The starting design was a nanobody set against a MIP18 family-like domain-containing protein, with all three CDRs touching the target. The structures and binding outcomes described here were all computed, and none was measured in an assay.

Target sequence: MLGVLAVTTKKAVLEVLKTVFDPEMPISILDLGLIYDIDVKGDLVHIKMTLTTPHCPMSAVIVKDVKQKIESIEGVNKADVELVWDPIWNHYMISKEVMGKTNHK

Starting nanobody: AVQLQASGGGFVQPGGSLRLSCAASGFTLSIFAVGWFRQAPGKEREFVSAISFLEDGTYYADSVKGRFTISRDNSKNTVYLQMNSLRAEDTATYYCAAGSVSDYYVARAELYQYWGQGTQVTVSS

Co-folded model of the target and the binder:
């Protein structure tokens, strides 16, 4: 039971992350490859994510948006969003779906 | 010290099975894509299979689809390649690698940051 709920919650988190966009372009933070880890433990969710640049002035806004959207998922009580900088993001982390649409250049 | 260790190679008859392991020490493997590449003597290195980070999407070269299965066990910091229905043309040195790459780039060996020592797989009648 608990393992099935964790898988279902992780899928819901991924769908939510597709709706959080980079402030500079119409590409979600998930499709940009900014999400490094999603850990679901019961009704608690921990996200490790990065940004395309350190010290981005929008970082607090993005982190707050992620936290609020994940906490709106049924069965989620709390979301912790941790900004991490290792590994440093690079453009080879952009998703296949985006690269297929943009002719991957 | 950051290391990948590929293991599980050996001698097997055609139609046999082997399971390769790629274990990481000194870093968390779950935040990287992990790829298997192979090289036979006199041939260029070729992509075999990869598992993406985050969503654990799996990718296979056409020559191995349906016969090989890649999987990840994050509790053991290890990726596995189950190789079934082995053929003579699967004979090669197999290497595992980890990289900060999306599923679009998993077949590009030059983008992988960490590499294991090879393990020999020999399939002979």
């Amino acid at each position: 039971m608990l393992g099935v709920l964790a898988v279902t919650t992780k899928k819901a988190v991924l769908e939510v992350l597709k709706t959080v966009f980079d402030p500079e372009m119409p590409i979600s933070i998930l499709d940009l490859g900014l999400i490094y880890d999603i850990d679901v433990k019961g009704d608690l969710v921990h996200i490790k994510m990065t940004l395309t640049t350190p010290h981005c002035p929008m970082s607090a806004v993005i982190v707050k948006d992620v936290k609020q959207k994940i906490e709106s998922i049924e069965g989620v009580n709390k979301a912790d969003v941790e900004l991490v900088w290792d590994p440093i993001w690079n453009h080879y982390m952009i998703s296949k779906e985006v690269m297929g649409k943009t002719n991957h250049k | 010290a950051v290391q990948l260790q590929a293991s599980g190679g050996g001698f097997v008859q055609p139609g046999g099975s082997l399971r390769l392991s790629c274990a990481a020490s000194g870093f968390t493997l779950s935040i990287f894509a992990v790829g298997w590449f192979r090289q036979a003597p006199g041939k260029e290195r070729e992509f075999v299979s990869a598992i993406s980070f985050l969503e654990d999407g799996t990718y296979y070269a056409d020559s191995v689809k349906g016969r090989f299965t890649i999987s990840r066990d994050n509790s053991k910091n290890t990726v596995y390649l189950q190789m079934n229905s082995l053929r003579a043309e699967d004979t090669a040195t197999y290497y595992c690698a980890a990289g900060s790459v999306s599923d679009y780039y998993v077949a590009r060996a030059e983008l992988y940051q960490y590499w294991g020592q090879g393990t020999q797989v020999t399939v002979s009648s």

Numbering runs sequentially along each chain and follows no antibody scheme. In CDR2, Leu54 lay against target Leu14, Ile35, Asp37 and Ile38, its backbone hydrogen-bonded to target Lys10, while Phe53 rested on target Tyr36 and Glu55 on target Leu14. Ile31 of CDR1 met target Pro87. CDR3 followed the target stretch from Tyr92 to Met99, with binder Ser102 pairing backbone to backbone with that tyrosine.

With Ile31Leu/Leu54Thr introduced, the predicted affinity fell sharply. The variant had no reliable placement on the target. Threonine is shorter and more polar than leucine and probably suited the patch around target Ile35 and Ile38 poorly, although the change beside target Pro87 may also have contributed.

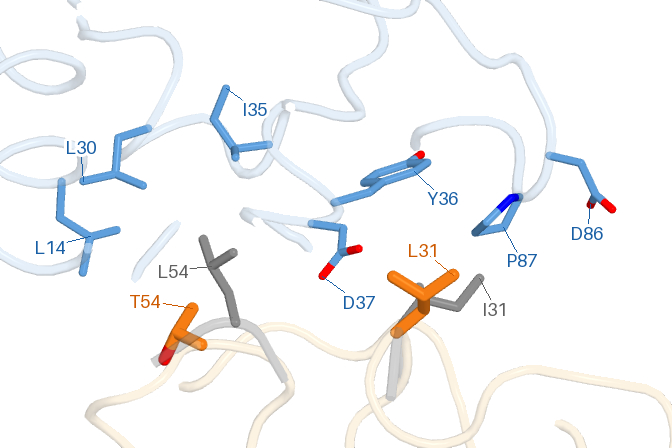
Ile31Leu/Leu54Thr overlaid on the earlier pose near target Leu14, Ile35 and Pro87, with old side chains gray, new ones orange and target residues blue. Throughout, dashed lines are the polar contacts of just the one model drawn; the text goes by what most predictions agree on, which may be fewer bonds.

Leu54Asn alone was expected to leave the binder far less able to bind. No dependable pose emerged. Asparagine is close to leucine in size, so the likely trouble was an amide that would have to shed water to sit among the target's aliphatic side chains.

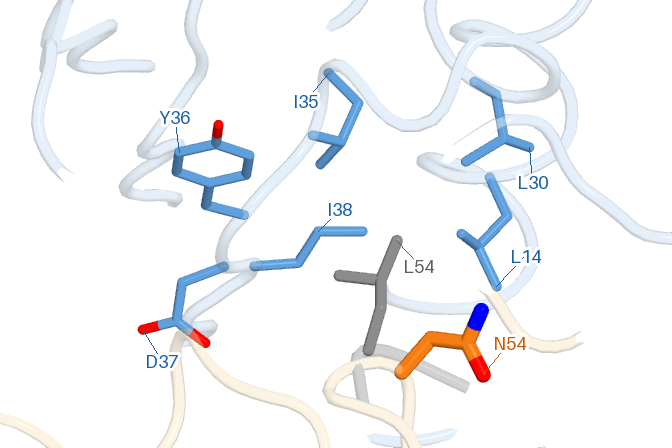
Leu54Asn among target Leu14, Leu30, Ile35 and Ile38.

For Ser102Asn/Tyr104Asp, modelled binding deteriorated severely. Binder Ser102 had hydrogen-bonded to the backbone of target Tyr92 and Ile94, and binder Tyr104 had lain on target Lys96 and Met99. The variant could not be placed with confidence, which could reflect crowding at the serine's site, loss of the ring, or both.

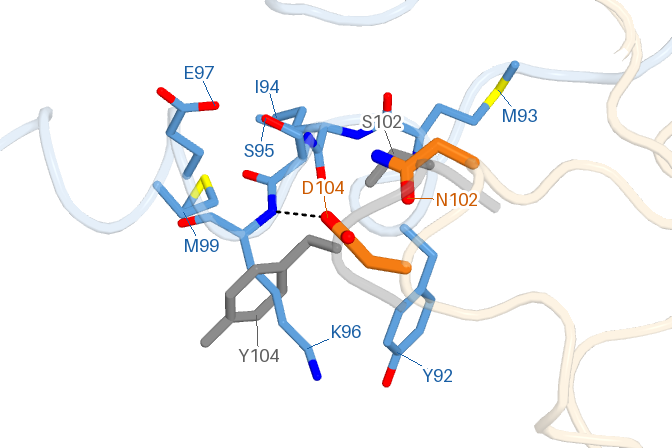
Ser102Asn/Tyr104Asp beside target Tyr92, Ile94, Lys96 and Met99.

With Leu54Phe/Glu55Leu, predicted affinity held about steady. The phenylalanine kept target Leu14, Ile35 and Ile38 and reached Leu30, but gave up target Asp37 and the bond to Lys10. Binder Leu55 touched target Leu14 as the glutamate had, and binder Phe53 gained target Met93. The patch seemed to accept a larger hydrophobe, but the starting sequence remained the working design.

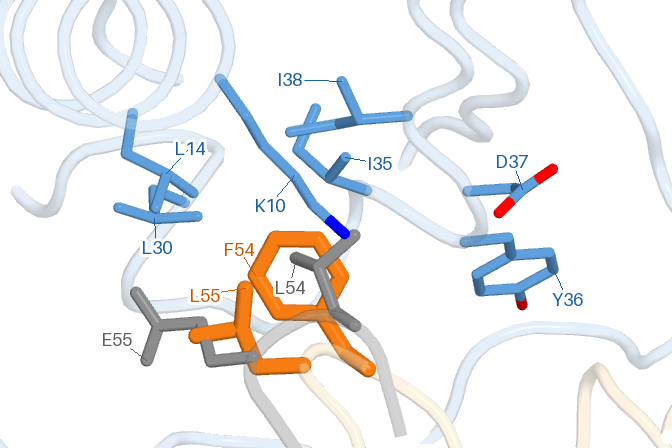
Leu54Phe/Glu55Leu with target Lys10, Leu14, Leu30, Ile35 and Ile38.

The Asp103Tyr/Arg108Asn variant was predicted to bind much more weakly, and its position became uncertain. Binder Asp103 had leaned on target Lys96 and hydrogen-bonded to its backbone, whereas binder Arg108 only grazed target Tyr92. I would suspect the bulky ring at 103, but neither change was tested alone.

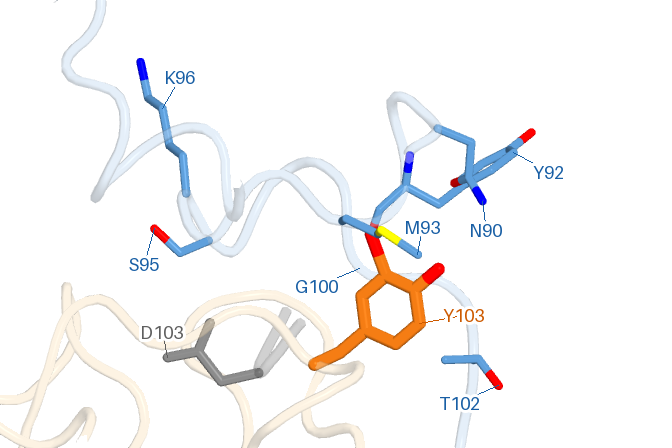
Asp103Tyr near target Met93, Ser95 and Lys96.

Relative to the working design, Phe53Asp made computed binding far worse. The ring had rested on target Tyr36, and without it no convincing complex formed. A small carboxylate presumably could not replace that nonpolar surface and was costly to bury.

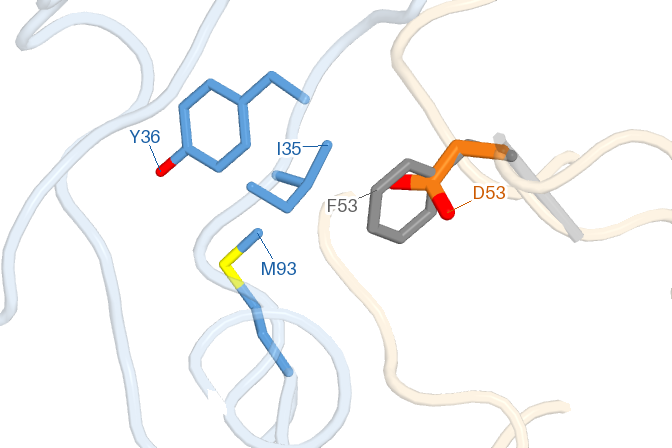
Phe53Asp overlaid on the earlier pose near target Ile35, Tyr36 and Met93.

With Val101Met, predicted affinity rose. The valine had just brushed target Tyr92; the methionine brushed both Tyr92 and Met93, and binder Phe53 also settled against target Met93. A longer, flexible side chain may have improved the local fit, though its own contacts were light. This became the working design.

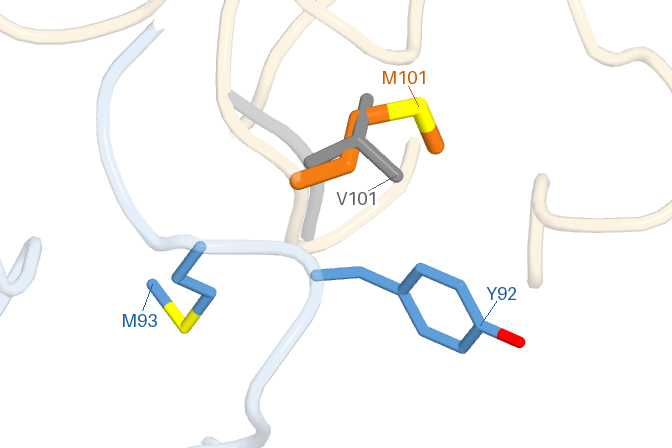
Val101Met beside target Tyr92 and Met93.

Asp103Ser was expected to leave the binder about as able to bind as before. The serine lost the hydrogen bond to the backbone of target Lys96 and scarcely reached that residue, suggesting that neither the bond nor the negative charge was essential. The working design kept its aspartate.

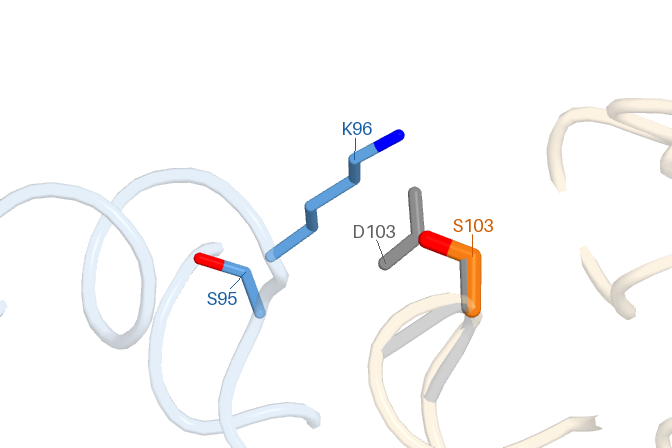
Asp103Ser beside target Ser95 and Lys96.

For Leu54Lys/Ser102Leu, predicted binding deteriorated greatly. The nanobody adopted a different pose, in which Lys54 touched target Leu30 and bonded to its backbone. Binder Leu102 left target Tyr92, Met93 and Ile94 for Ile35, Tyr36 and Ile38, pairing with the backbone of Tyr36. The new leucine thus took over part of the old one's patch, as though that surface favored a hydrophobe from whichever loop supplied it.

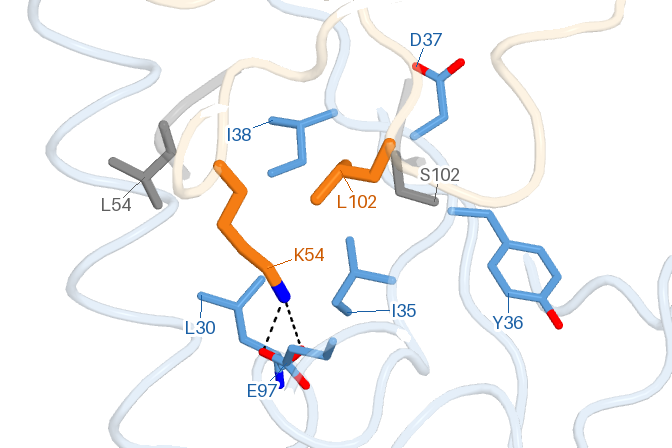
Leu54Lys/Ser102Leu near target Leu30, Ile35, Tyr36 and Ile38, with the old binder overlaid on the new pose.

With Glu55Ile/Tyr105Val, computed affinity dropped steeply. The original residues had contacted target Leu14 and Tyr92, respectively, and the variant had no trustworthy pose. Since position 55 had taken leucine in an earlier pair, the missing tyrosine was the likelier cause.

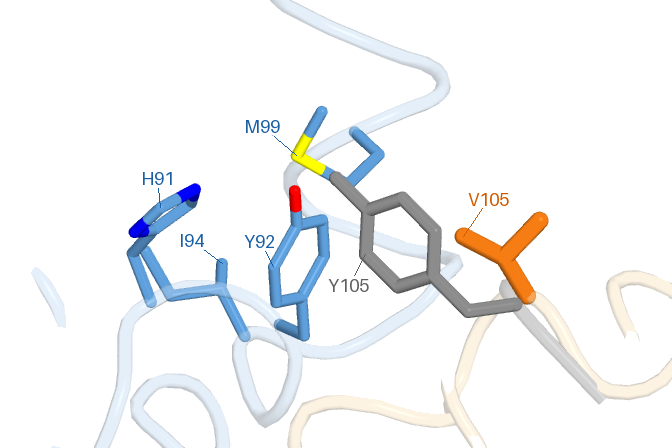
Tyr105Val overlaid on the earlier pose near target His91, Tyr92 and Met99.

The Ser100Arg/Tyr104Asp variant was predicted to bind less well. The arginine kept the serine's contacts with target Pro87, Asn90 and Met93 and added Tyr36. In the working design, binder Tyr104 had reached target Lys96, Met99, His104 and Lys105; the aspartate touched only Ser95 and Lys96, bonding to the latter's backbone. Binder Ser102 and Asp103 lost their bonds to target Ile94 and Lys96, and binder Leu54 lost target Leu14. Those losses apparently outweighed the gains, which included binder Tyr105 meeting target Lys96.

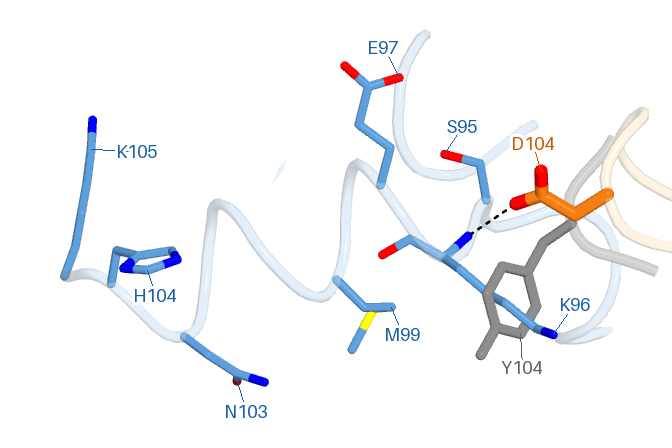
Tyr104Asp with target Ser95, Lys96, Met99, His104 and Lys105.

For Tyr105Val by itself, modelled binding was far poorer. Removing the ring that had lain on target Tyr92 was enough to leave the pose unresolved, with no change at binder position 55. A short, branched valine probably could not span the same distance or offer a comparable face.

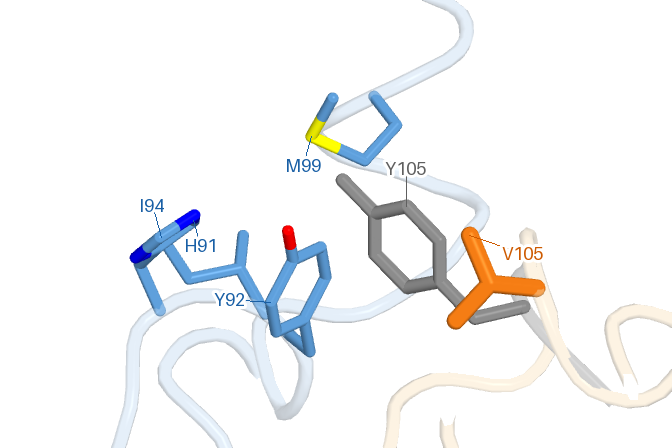
Tyr105Val superposed on the earlier pose beside target Tyr92, Ile94 and Met99.

With Met101Trp, predicted affinity fell a long way. The methionine had only skimmed target Tyr92 and Met93, yet the tryptophan variant found no secure placement. Light contact need not mean spare room, and a rigid indole may have crowded the target or distorted CDR3.

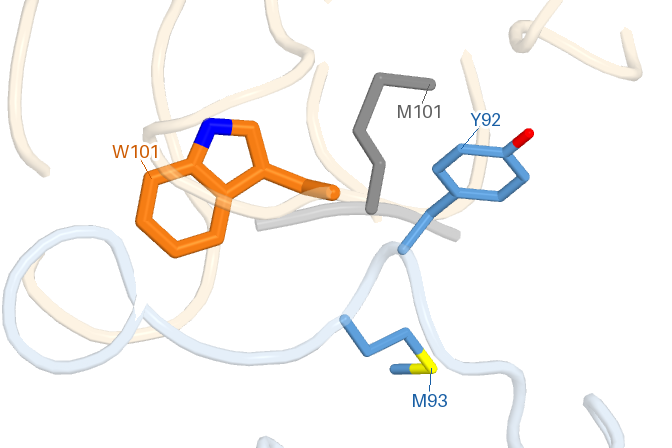
Met101Trp overlaid on the earlier pose beside target Tyr92 and Met93.

Ile31Phe was expected to leave the binder better able to bind. In the working design the isoleucine had touched target Tyr36, whereas the phenylalanine spanned Tyr36, Lys48 and Pro87. An aromatic ring suits tyrosine, proline and the aliphatic part of lysine, and this broader coverage plausibly explained the gain, even though binder Leu54 lost target Leu14. The change was carried forward.

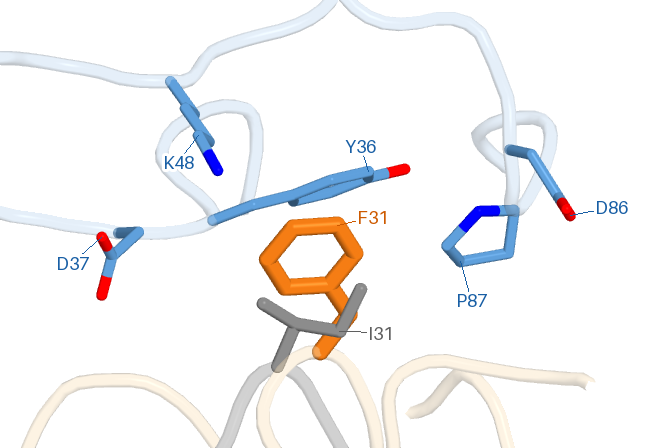
Ile31Phe among target Tyr36, Lys48 and Pro87.

For Met101Val/Ala107Arg, computed binding improved. The restored valine only brushed target Tyr92 and Met93, where the methionine had by now been resting on Tyr92, and binder Ser100 lost target Pro87. Neither alanine nor arginine at 107 made a persistent target contact. The contacts did not explain the result, and neither change could be credited separately. Both entered the working design.

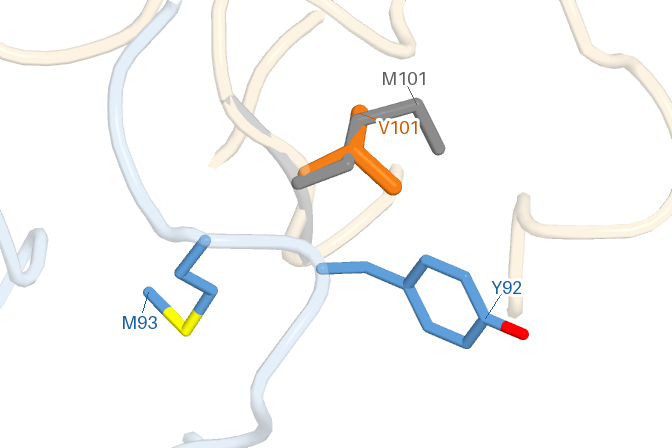
Met101Val beside target Tyr92 and Met93.

With Ser100Arg alone, predicted affinity fell. The arginine retained the backbone hydrogen bond to target Asn90 and the contact with Met93, reached Pro87, and both touched and hydrogen-bonded to Tyr36. Binder Phe53, however, lost target Gly33. The added contacts perhaps failed to repay the cost of confining and partly burying a long, charged side chain.

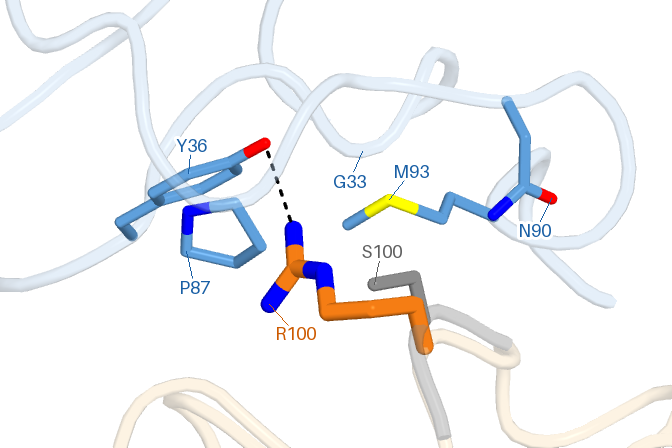
Ser100Arg among target Gly33, Tyr36, Pro87, Asn90 and Met93.

The Glu55Trp/Ser102Phe variant was predicted to be far less able to bind, and it lacked a well-defined pose. Binder Ser102 had sat close against target Tyr92, Met93 and Ile94, where a phenyl ring would probably be hard to accommodate. The tryptophan, replacing a contact with target Leu14, could also have contributed.

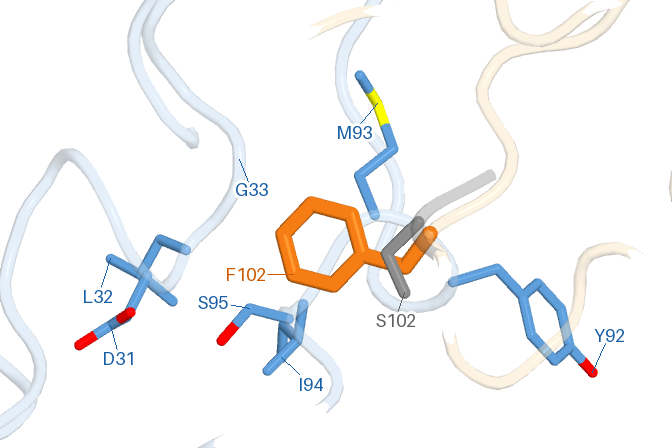
Ser102Phe overlaid on the earlier pose near target Gly33, Tyr92, Met93 and Ile94.

For Phe32Tyr/Tyr104Asp, modelled binding deteriorated. Binder Tyr32 kept target Pro87 and added a hydrogen bond to Asp86. Binder Asp104 lost target Met99 and bonded to the backbone of Lys96, while binder Asp103 let go of that lysine. Elsewhere, binder Phe53 traded target Gly33 for Tyr36, Ser100 regained target Pro87, and Ser102 added a bond to the backbone of target Tyr92. The extra polar contacts may not have made up for the missing ring, though the two changes were not separated.

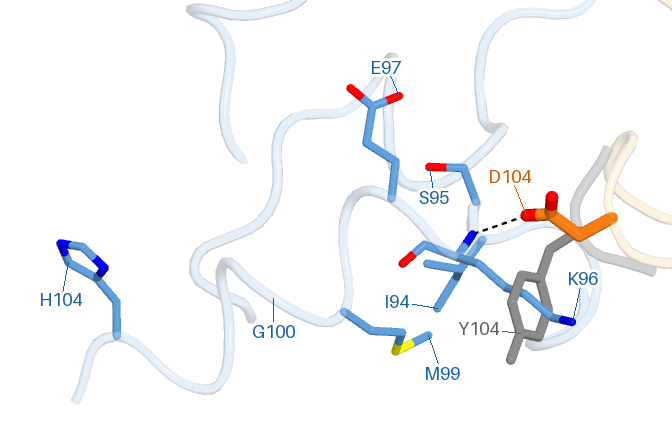
Tyr104Asp near target Ser95, Lys96 and Met99.

The best design overall was the one produced by Met101Val/Ala107Arg. It differed from the start only by Ile31Phe/Ala107Arg, had a confidently modelled interface, and was predicted to bind far better than the starting nanobody.

Final nanobody: AVQLQASGGGFVQPGGSLRLSCAASGFTLSFFAVGWFRQAPGKEREFVSAISFLEDGTYYADSVKGRFTISRDNSKNTVYLQMNSLRAEDTATYYCAAGSVSDYYVRRAELYQYWGQGTQVTVSS

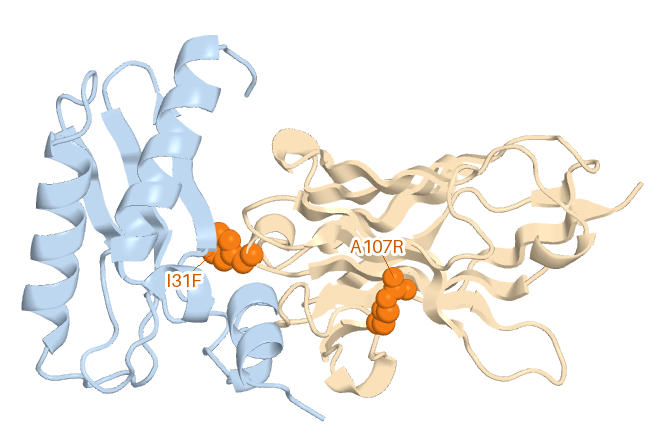
The final complex, with the target pale blue, the binder pale orange and the side chains changed by Ile31Phe/Ala107Arg as orange spheres.

For this target, the predictions favored nonpolar surface in CDR1 and CDR2: a phenylalanine at binder position 31 across target Tyr36, Lys48 and Pro87, another at 53 beside target Gly33 and Met93, and leucine or possibly phenylalanine at 54 against target Ile35 and Ile38. In CDR3 they favored serine at 100, serine at 102 bonded to the target backbone, and tyrosines at 104 and 105 over target Lys96, Met99 and Tyr92, although the evidence for 102 and 104 came only from paired changes. Binder position 101 accepted valine or methionine, and 103 aspartate or serine, while Arg107 accompanied a gain without an evident interface role. The predictions argued against polar or charged replacements at binder positions 53 and 54, arginine at 100, tryptophan at 101, larger residues at 102, and trading either of those tyrosines for a short side chain.